Researcher: The feature that stands out on this target is a tryptophan in its binding site, followed directly by a glycine and an arginine. The target is a SnoaL-like domain-containing protein from Mycobacteriales, and the binder is a 78-residue minibinder. Here are the two starting sequences.

Target: MDTTEDVARRFYRALSRKDADALFALLADDFEGLVSAGMPHGVGGEHHGRVAMITDVWGRIDALYDVEVIPREYLALDTADGRVVVLGTYRGTARERQARVDAAFAHVITVKNEQITALQQITDTVRWHIPTRPVTARVARDV

Starting binder: SELLNIIYAKLDDILASGGGEDEDVDEAMKELERLGKELKEAEDEEDEEEKEEKKRKITRQLWPLLTRVISAQDRLAQ

A model of the two together, with the target as the first chain:
């Protein structure tokens, strides 16, 4: 297992265990996060620095959702530049109304000096949204 | 502990926005102060293995506190 994949596996273990000390150690101070723009609750877009990513993305998601991050496949993209693509699934529920979440993801993870310096998250964002009204009523209003 | 300081900063932001009368915010502040004191006291432990175990037990409590503070911040911003 190369160093890049090893760091990524430790990252998913830290997320699963909600191990903040491990997350801070694994992420570079100047970490750059790019989260799917369609994510709800203000988590989408660019997040500069490991503090912003850990609190405004993963902390906020955990406050609103009870979901498991399940990595399924590691695709070495550019081992000289320390990148891996991880394919997987977010699975669980939104805490509001226990709405089901089952969303595929791809993470493009960049590792330098045994720390993650960048993570781009791509996911099926519509599956993260909690319905607010019956579909028929919403469609009629949004025409 | 970086997470401790981050939670303090979030609570300070809430207080600056007028959230100081909220019971959940008050409880979170008290819990954070307790954990901070326990971390400071843990540094006085002479046995290095015992010191690290005490610190791990305390820092394990910080993640749920972070999520409670985020939830309070969101509720009060509405």
């Amino acid at each position: 297992m190369d160093t890049t994949e090893d760091v990524a596996r430790r990252f998913y273990r830290a997320l699963s265990r909600k191990d903040a000390d491990a997350l801070f150690a694994l992420l570079a101070d100047d970490f750059e996060g790019l989260v799917s723009a369609g994510m709800p609750h203000g988590v989408g877009g660019e997040h500069h620095g490991r503090v912003a990513m850990i609190t405004d993305v993963w902390g906020r998601i955990d406050a609103l959702y009870d979901v498991e991050v399940i990595p399924r496949e590691y695709l070495a993209l550019d081992t000289a530049d320390g990148r891996v693509v991880v394919l997987g699934t977010y699975r669980g529920t939104a805490r509001e109304r226990q709405a089901r979440v089952d969303a595929a993801f791809a993470h493009v993870i960049t590792v330098k000096n045994e720390q993650i310096t960048a993570l781009q998250q791509i996911t099926d964002t519509v599956r993260w949204h909690i319905p607010t009204r019956p579909v028929t009523a919403r469609v009629a209003r949004d025409v | 502990s970086e997470l401790l300081n981050i939670i303090y900063a979030k609570l300070d932001d809430i207080l600056a926005s007028g959230g100081g009368e909220d019971e959940d915010v008050d409880e979170a502040m008290k819990e954070l102060e307790r954990l901070g004191k326990e971390l400071k006291e843990a540094e006085d432990e002479e046995d290095e293995e015992e010191k690290e175990e005490k610190k791990r037990k305390i820092t394990r409590q910080l993640w749920p506190l972070l999520t409670r503070v985020i939830s309070a911040q969101d509720r009060l911003a509405q």

How does the starting design meet that tryptophan?

Modeller: With a tryptophan of its own. Binder W63, in helix 3, packs against target W58 and its neighbors K18, I54 and G59, and hydrogen-bonds D62. Around it, binder T59 hydrogen-bonds D21, T67 lies on D62 and A63, I70 covers G59, R60 and A63, and D74 pairs with R60. Helix 1 adds I6 on F24, V51 and T55, with E2 bridging to R50 and K10 to D56. Every structure and every binding effect discussed here is computed; none has been measured.

Researcher: Start in helix 1. N5 has no steady contact with the target. What does N5->P do?

Modeller: Predicted binding is improved, so this mutant becomes the current lead. P5 doesn't touch the target either. The differences are elsewhere: binder L3 now packs on A20 and F24, while I70 loses A63. Proline is often tolerated near the start of a helix, which may be why it is accepted here, but the contacts don't show how the gain arises.

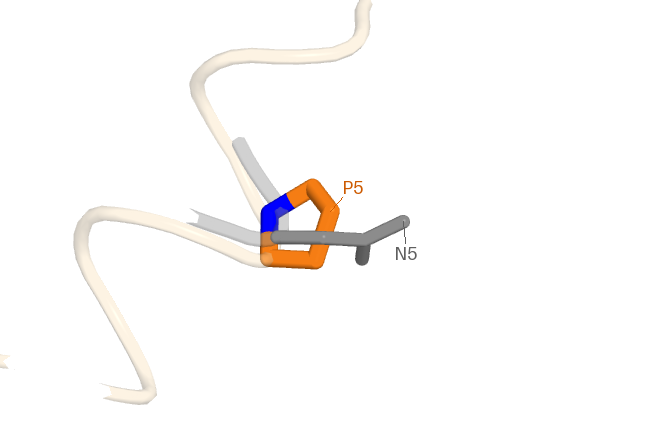
Close-up of N5->P, old side chain in gray and new one in orange; target residues, blue wherever they are drawn, are all too far away to appear. Only one of the repeated predictions is pictured each time, with dashes for its possible hydrogen bonds; only those that persist from model to model count as bonds in the text.

Researcher: Next, helix 3. I70 packs on G59 and R60. What happens with I70->V, which trims one carbon?

Modeller: The calculation strongly disfavors it, and the current lead stays. V70 still reaches R60 but no longer G59. T59 gains a hydrogen bond to D21, which doesn't make up for the change. The likely reason is size: the shorter side chain covers less of the surface.

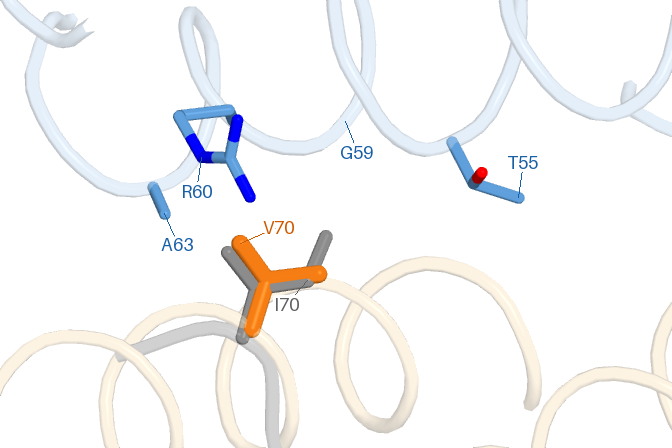
Close-up of I70->V beside target T55, G59, R60 and A63.

Researcher: E2, at the start of helix 1, packs on F24 and forms a salt bridge with R50. What about E2->D, which keeps the charge on a shorter side chain?

Modeller: Predicted binding is essentially unchanged, so the change isn't carried forward. D2 still packs on F24, but the salt bridge to R50 is gone. Aspartate is probably too short to keep it, and the model seems to charge little for the loss.

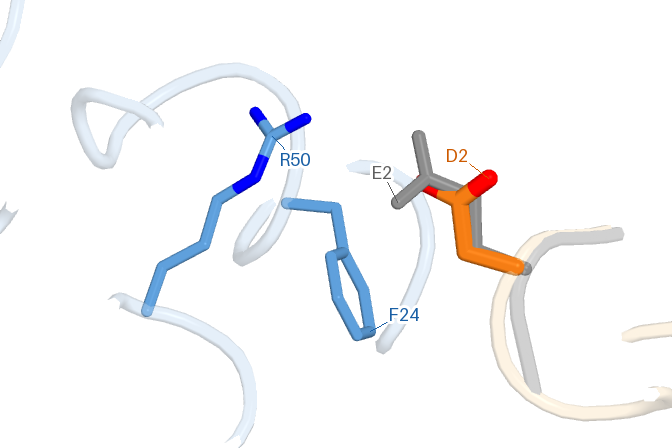
Close-up of E2->D beside target F24 and R50.

Researcher: Then E2->L, which drops the charge altogether?

Modeller: No real difference by the model, and the lead keeps E2. L2 packs on F24 and can't pair with R50, while T59 picks up a hydrogen bond to D21. Along with E2->D, this suggests that contact with F24 is enough at this position.

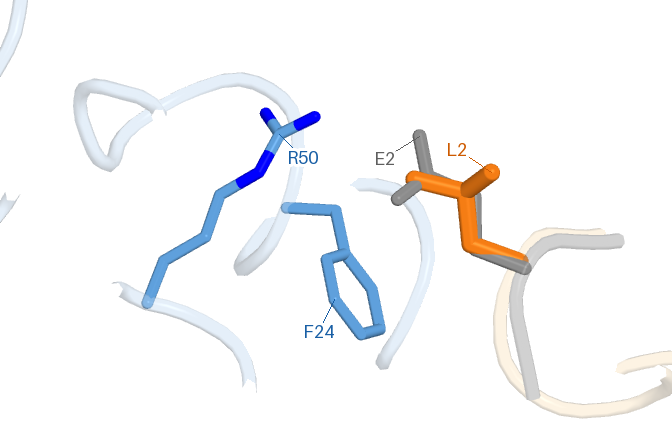
Close-up of E2->L beside target F24 and R50.

Researcher: T67 is a small residue in helix 3, packed on D62 and A63. Could T67->F cover more of the target?

Modeller: This mutant is far less likely to bind, by the model, and it is dropped. The prediction doesn't settle on a trustworthy placement, so there are no new contacts to interpret. A plausible cause is bulk: a phenyl ring may not fit where threonine sits against D62 and A63.

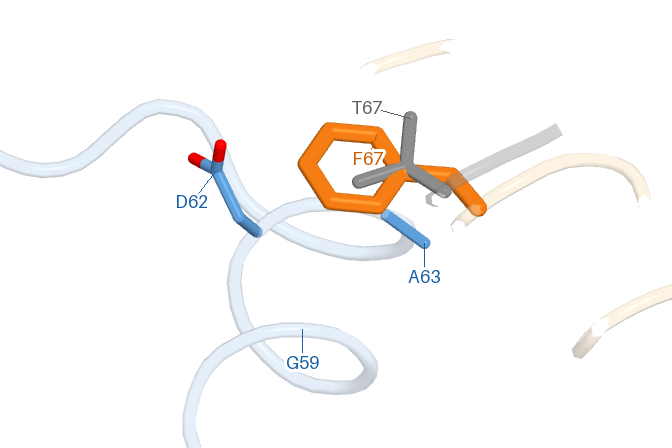
Close-up of T67->F beside target G59, D62 and A63.

Researcher: K10, in helix 1, packs on T55 and pairs with D56. What does reversing its charge with K10->E do?

Modeller: Predicted binding is greatly reduced, and K10 stays in the lead. E10 only grazes T55 and has lost its partner at D56. T59 gains a hydrogen bond to D21 and W63 gains packing on D62, yet the result is still poor. The simplest inference is repulsion, since glutamate puts a negative charge near the negative D56.

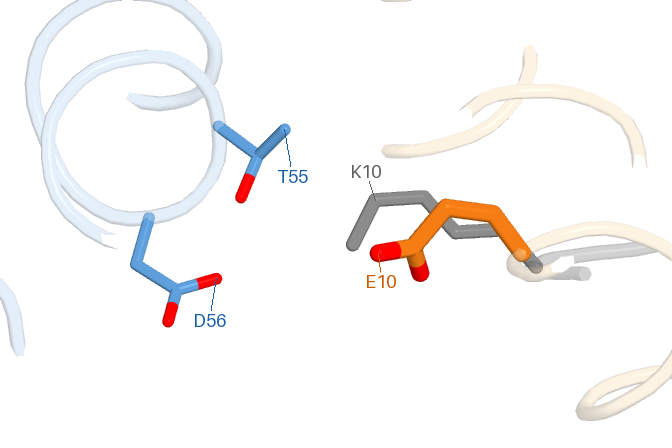
Close-up of K10->E beside target T55 and D56.

Researcher: Now two changes together in helix 1: I6->V, where the isoleucine packs on F24 and V51, and K10->M, which swaps the charge for a neutral, greasy side chain.

Modeller: The pair is favored by the calculation, and both changes enter the current lead. V6 keeps V51 but gives up F24. M10 loses the salt bridge to D56 and only brushes T55. Elsewhere, W63 gains L23 and I70 gains A63, while L66 loses T55. The local contacts are thinner, so they don't explain the improvement, and the two changes can't be credited separately. The pair does suggest that the salt bridge to D56 is dispensable.

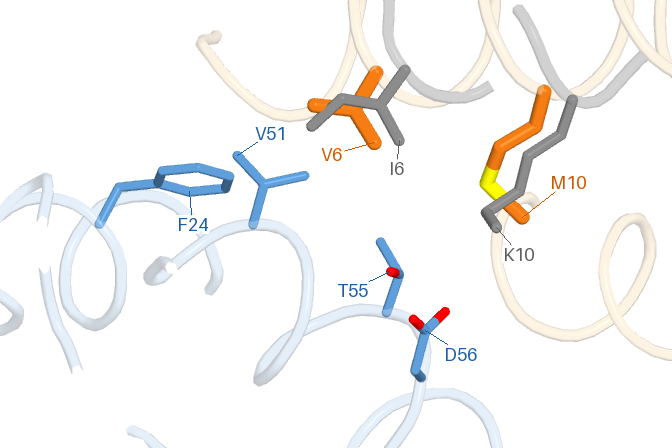
Close-up of I6->V and K10->M beside target F24, V51, T55 and D56.

Researcher: T59 packs on D21 and hydrogen-bonds it. T59->V keeps nearly the same shape without the hydroxyl. Does shape suffice?

Modeller: Apparently not: predicted binding falls sharply, and T59 remains. The model offers no dependable pose for this mutant. Since valine and threonine are close in size, the missing polar group is the likely problem, because valine's side chain can't hydrogen-bond D21.

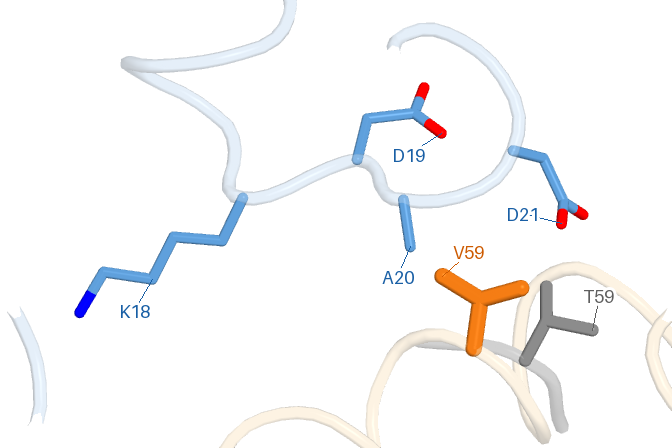
Close-up of T59->V, with the mutant laid onto the earlier pose, beside target K18, D19, A20 and D21.

Researcher: Back to position 6, where V6 now packs on V51. Proline is already in place at position 5. What does V6->P do?

Modeller: It is strongly disfavored by the calculation, so V6 stays. The binder settles into a different pose, with P6 against D56 instead of V51. Proline can't supply the backbone hydrogen bond that a helix normally uses, and one position further along, next to another proline, that may disturb helix 1.

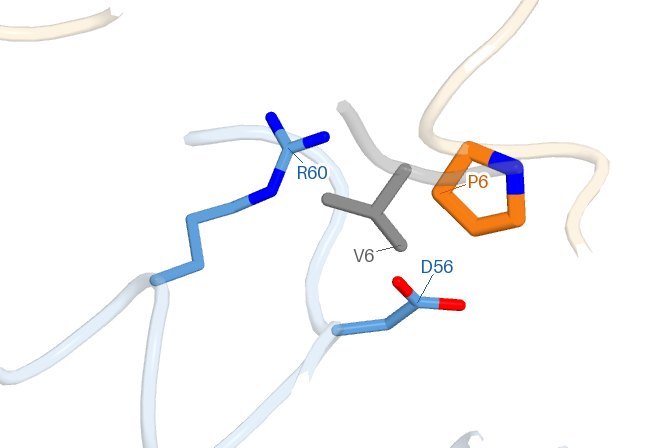
Close-up of V6->P, with the old binder laid onto the new pose, beside target D56 and R60.

Researcher: Another pair, this time in helix 3: L66->Q and S71->D. L66 lightly touches I54, T55 and G59, and S71 lightly touches A63.

Modeller: This double mutant is much less likely to bind, by the model, and neither change is kept. No reliable placement comes out, so the new contacts can't be read. Both changes put more polar groups beside a largely nonpolar patch, which may be unfavorable, but the trial can't say which one matters more.

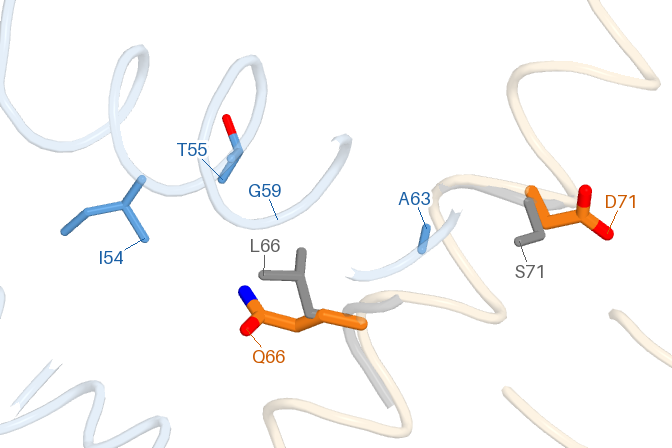
Close-up of L66->Q and S71->D, with the mutant laid onto the earlier pose, beside target I54, T55, G59 and A63.

Researcher: M29->I and T67->V come together next. M29 is in helix 2, away from the target, while T67 packs on D62 and A63.

Modeller: Predicted binding drops heavily, and the lead is unchanged. Again the model can't place the binder with confidence. Valine is about threonine's size but lacks the hydroxyl, so lost polarity at 67 is one possible cause. The M29 change could also contribute, and nothing here separates the two.

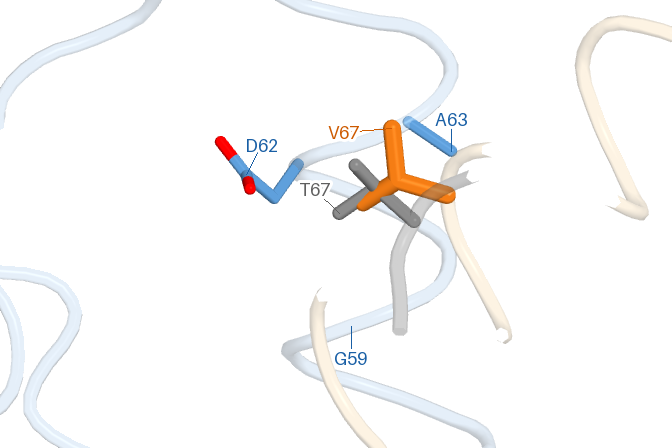
Close-up of T67->V, one of the two changes, beside target G59, D62 and A63.

Researcher: What about removing a charge from each end of the interface, with E2->A and D74->L? E2 bridges to R50 and D74 to R60.

Modeller: The balance is about even, with predicted binding unchanged, so the lead keeps both acids. A2 still packs on F24, and L74 packs on R60 and L64. Both salt bridges are lost. Nonpolar packing by L74 may offset some of that loss, though the pair is only tested as a unit.

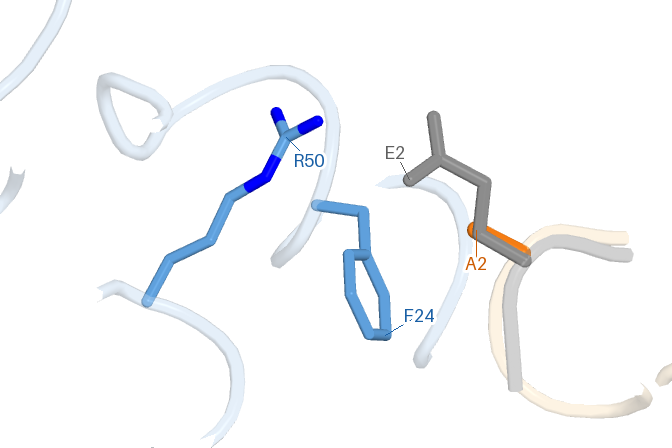
Close-up of E2->A, one of the two changes, beside target F24 and R50.

Researcher: P64 sits inside helix 3, right after W63, without steadily touching the target. What does P64->D do?

Modeller: Predicted binding is improved, and D64 joins the current lead. It makes no steady contact of its own. Nearby, T59 gains packing on A20, and the binder's R60 packs on target K18 despite their like charges. W63 gives up L23 and I54. The contacts don't settle the matter, but proline fits poorly inside a helix, so replacing it may steady helix 3.

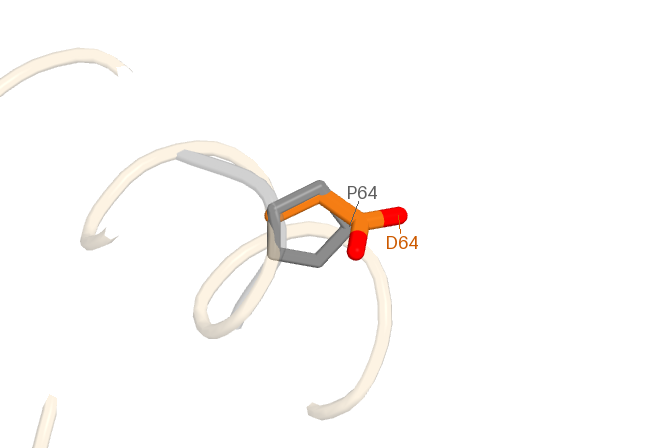
Close-up of P64->D, where no target residue is close enough to be drawn.

Researcher: Two threonines change at once now: T59->H, at the residue that packs on A20 and D21 and hydrogen-bonds D21, and T67->D, at the one packed on D62 and A63.

Modeller: The calculation disfavors this pair by a wide margin, and both threonines stay. There is no pose firm enough to interpret. Histidine is much bulkier than threonine, and an aspartate at 67 would bring a negative charge close to target D62. Either could be responsible.

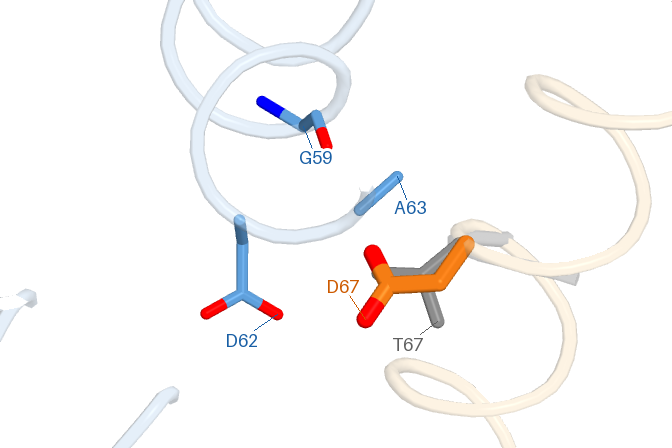
Close-up of T67->D, one of the two changes, beside target G59, D62 and A63.

Researcher: D74, near the end of helix 3, forms a salt bridge with R60. Would D74->W gain by offering a large aromatic surface instead?

Modeller: Predicted binding is reduced, plainly though not drastically, and D74 is retained. W74 packs on R60 and reaches H41, but the salt bridge is gone. The new packing seems not to repay what the large side chain costs.

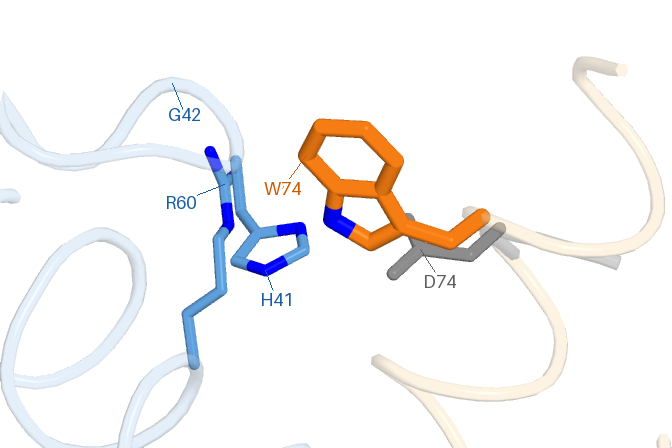
Close-up of D74->W beside target H41, G42 and R60.

Researcher: And D74->Y, an aromatic that can also hydrogen-bond?

Modeller: This mutant fares very badly in the predictions, so D74 stays. Y74 does hydrogen-bond H41, but the salt bridge to R60 is lost, and so is L66's packing on T55. Losing the salt bridge can't be the whole story, because D74->L, paired with E2->A, comes out even. Aromatic bulk is the likelier problem.

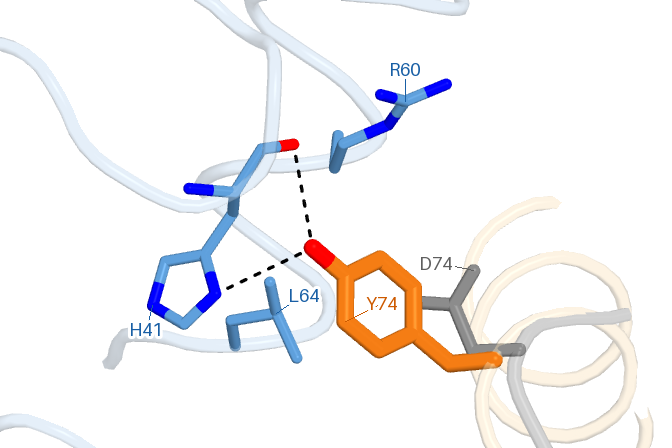
Close-up of D74->Y beside target H41, R60 and L64.

Researcher: Finally, L3 in helix 1 packs on A20 and F24. What does the polar L3->Q do?

Modeller: It is far less likely to bind, by the model, and L3 is kept. Q3 has no steady contact with the target. S1 loses its hydrogen bond to D21, and E2 loses both F24 and R50. V6 shifts onto D21 and F24, and its backbone hydrogen-bonds D21, without rescuing the result. A polar side chain probably suits this nonpolar spot poorly.

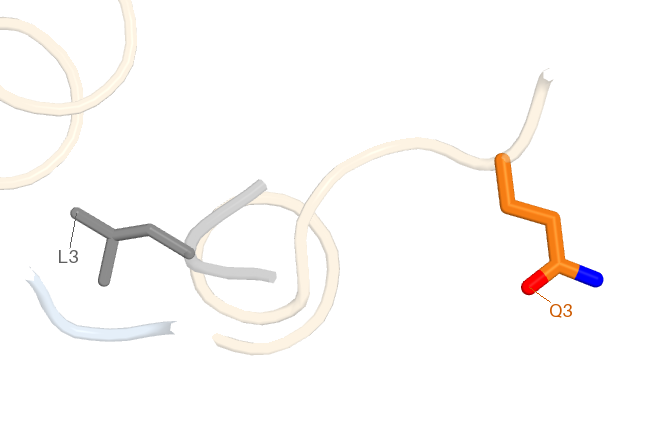
Close-up of L3->Q, with the old binder laid onto the new pose and no target residue close enough to be drawn.

Researcher: Which design stands at the end?

Modeller: The one carrying N5->P, I6->V, K10->M and P64->D. Its predicted binding is far better than the starting design's, and its modelled interface is confident.

Final binder: SELLPVIYAMLDDILASGGGEDEDVDEAMKELERLGKELKEAEDEEDEEEKEEKKRKITRQLWDLLTRVISAQDRLAQ

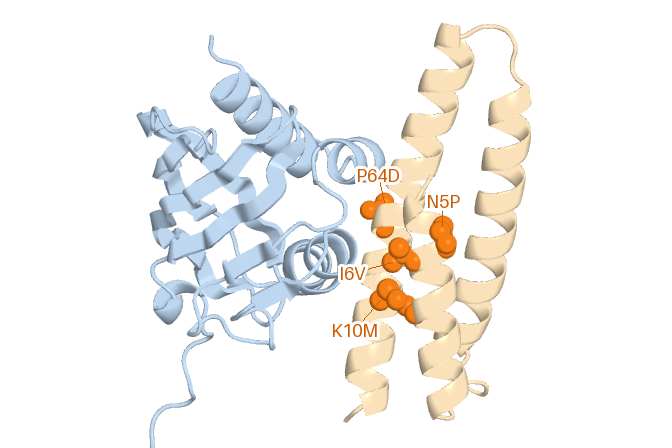
The whole final complex, target in pale blue and binder in pale orange, with the side chains that differ from the start shown as orange spheres.

Researcher: So what does this target want from a binder?

Modeller: The predictions favor a helix 3 that keeps its key side chains. W63 sits at the center, on K18, W58, G59 and D62, though no change tests it. Position 59 needs a small side chain that can hydrogen-bond D21: valine fails alone, and histidine fails in a pair. Position 67 favors threonine against D62 and A63. Phenylalanine fails there alone, while valine and aspartate fail only in pairs, so those two verdicts are less certain. Position 70 wants isoleucine's full size over G59 and R60. L66 is probably best left nonpolar, though its one test is shared with S71.

In helix 1, position 3 wants a greasy side chain on A20 and F24. Position 6 accepts valine on V51, at least alongside K10->M, but not proline. Position 10 should avoid a negative charge near D56, and methionine serves in the favored pair. Position 2 is forgiving as long as it still packs on F24.

At position 74, aspartate facing R60 is a sound choice. Leucine is tolerated in a pair, while large aromatics are best avoided. Residues that never touch the target matter too: proline is favored at position 5 and disfavored at 64, so helix-friendly choices deserve as much care as the contacts.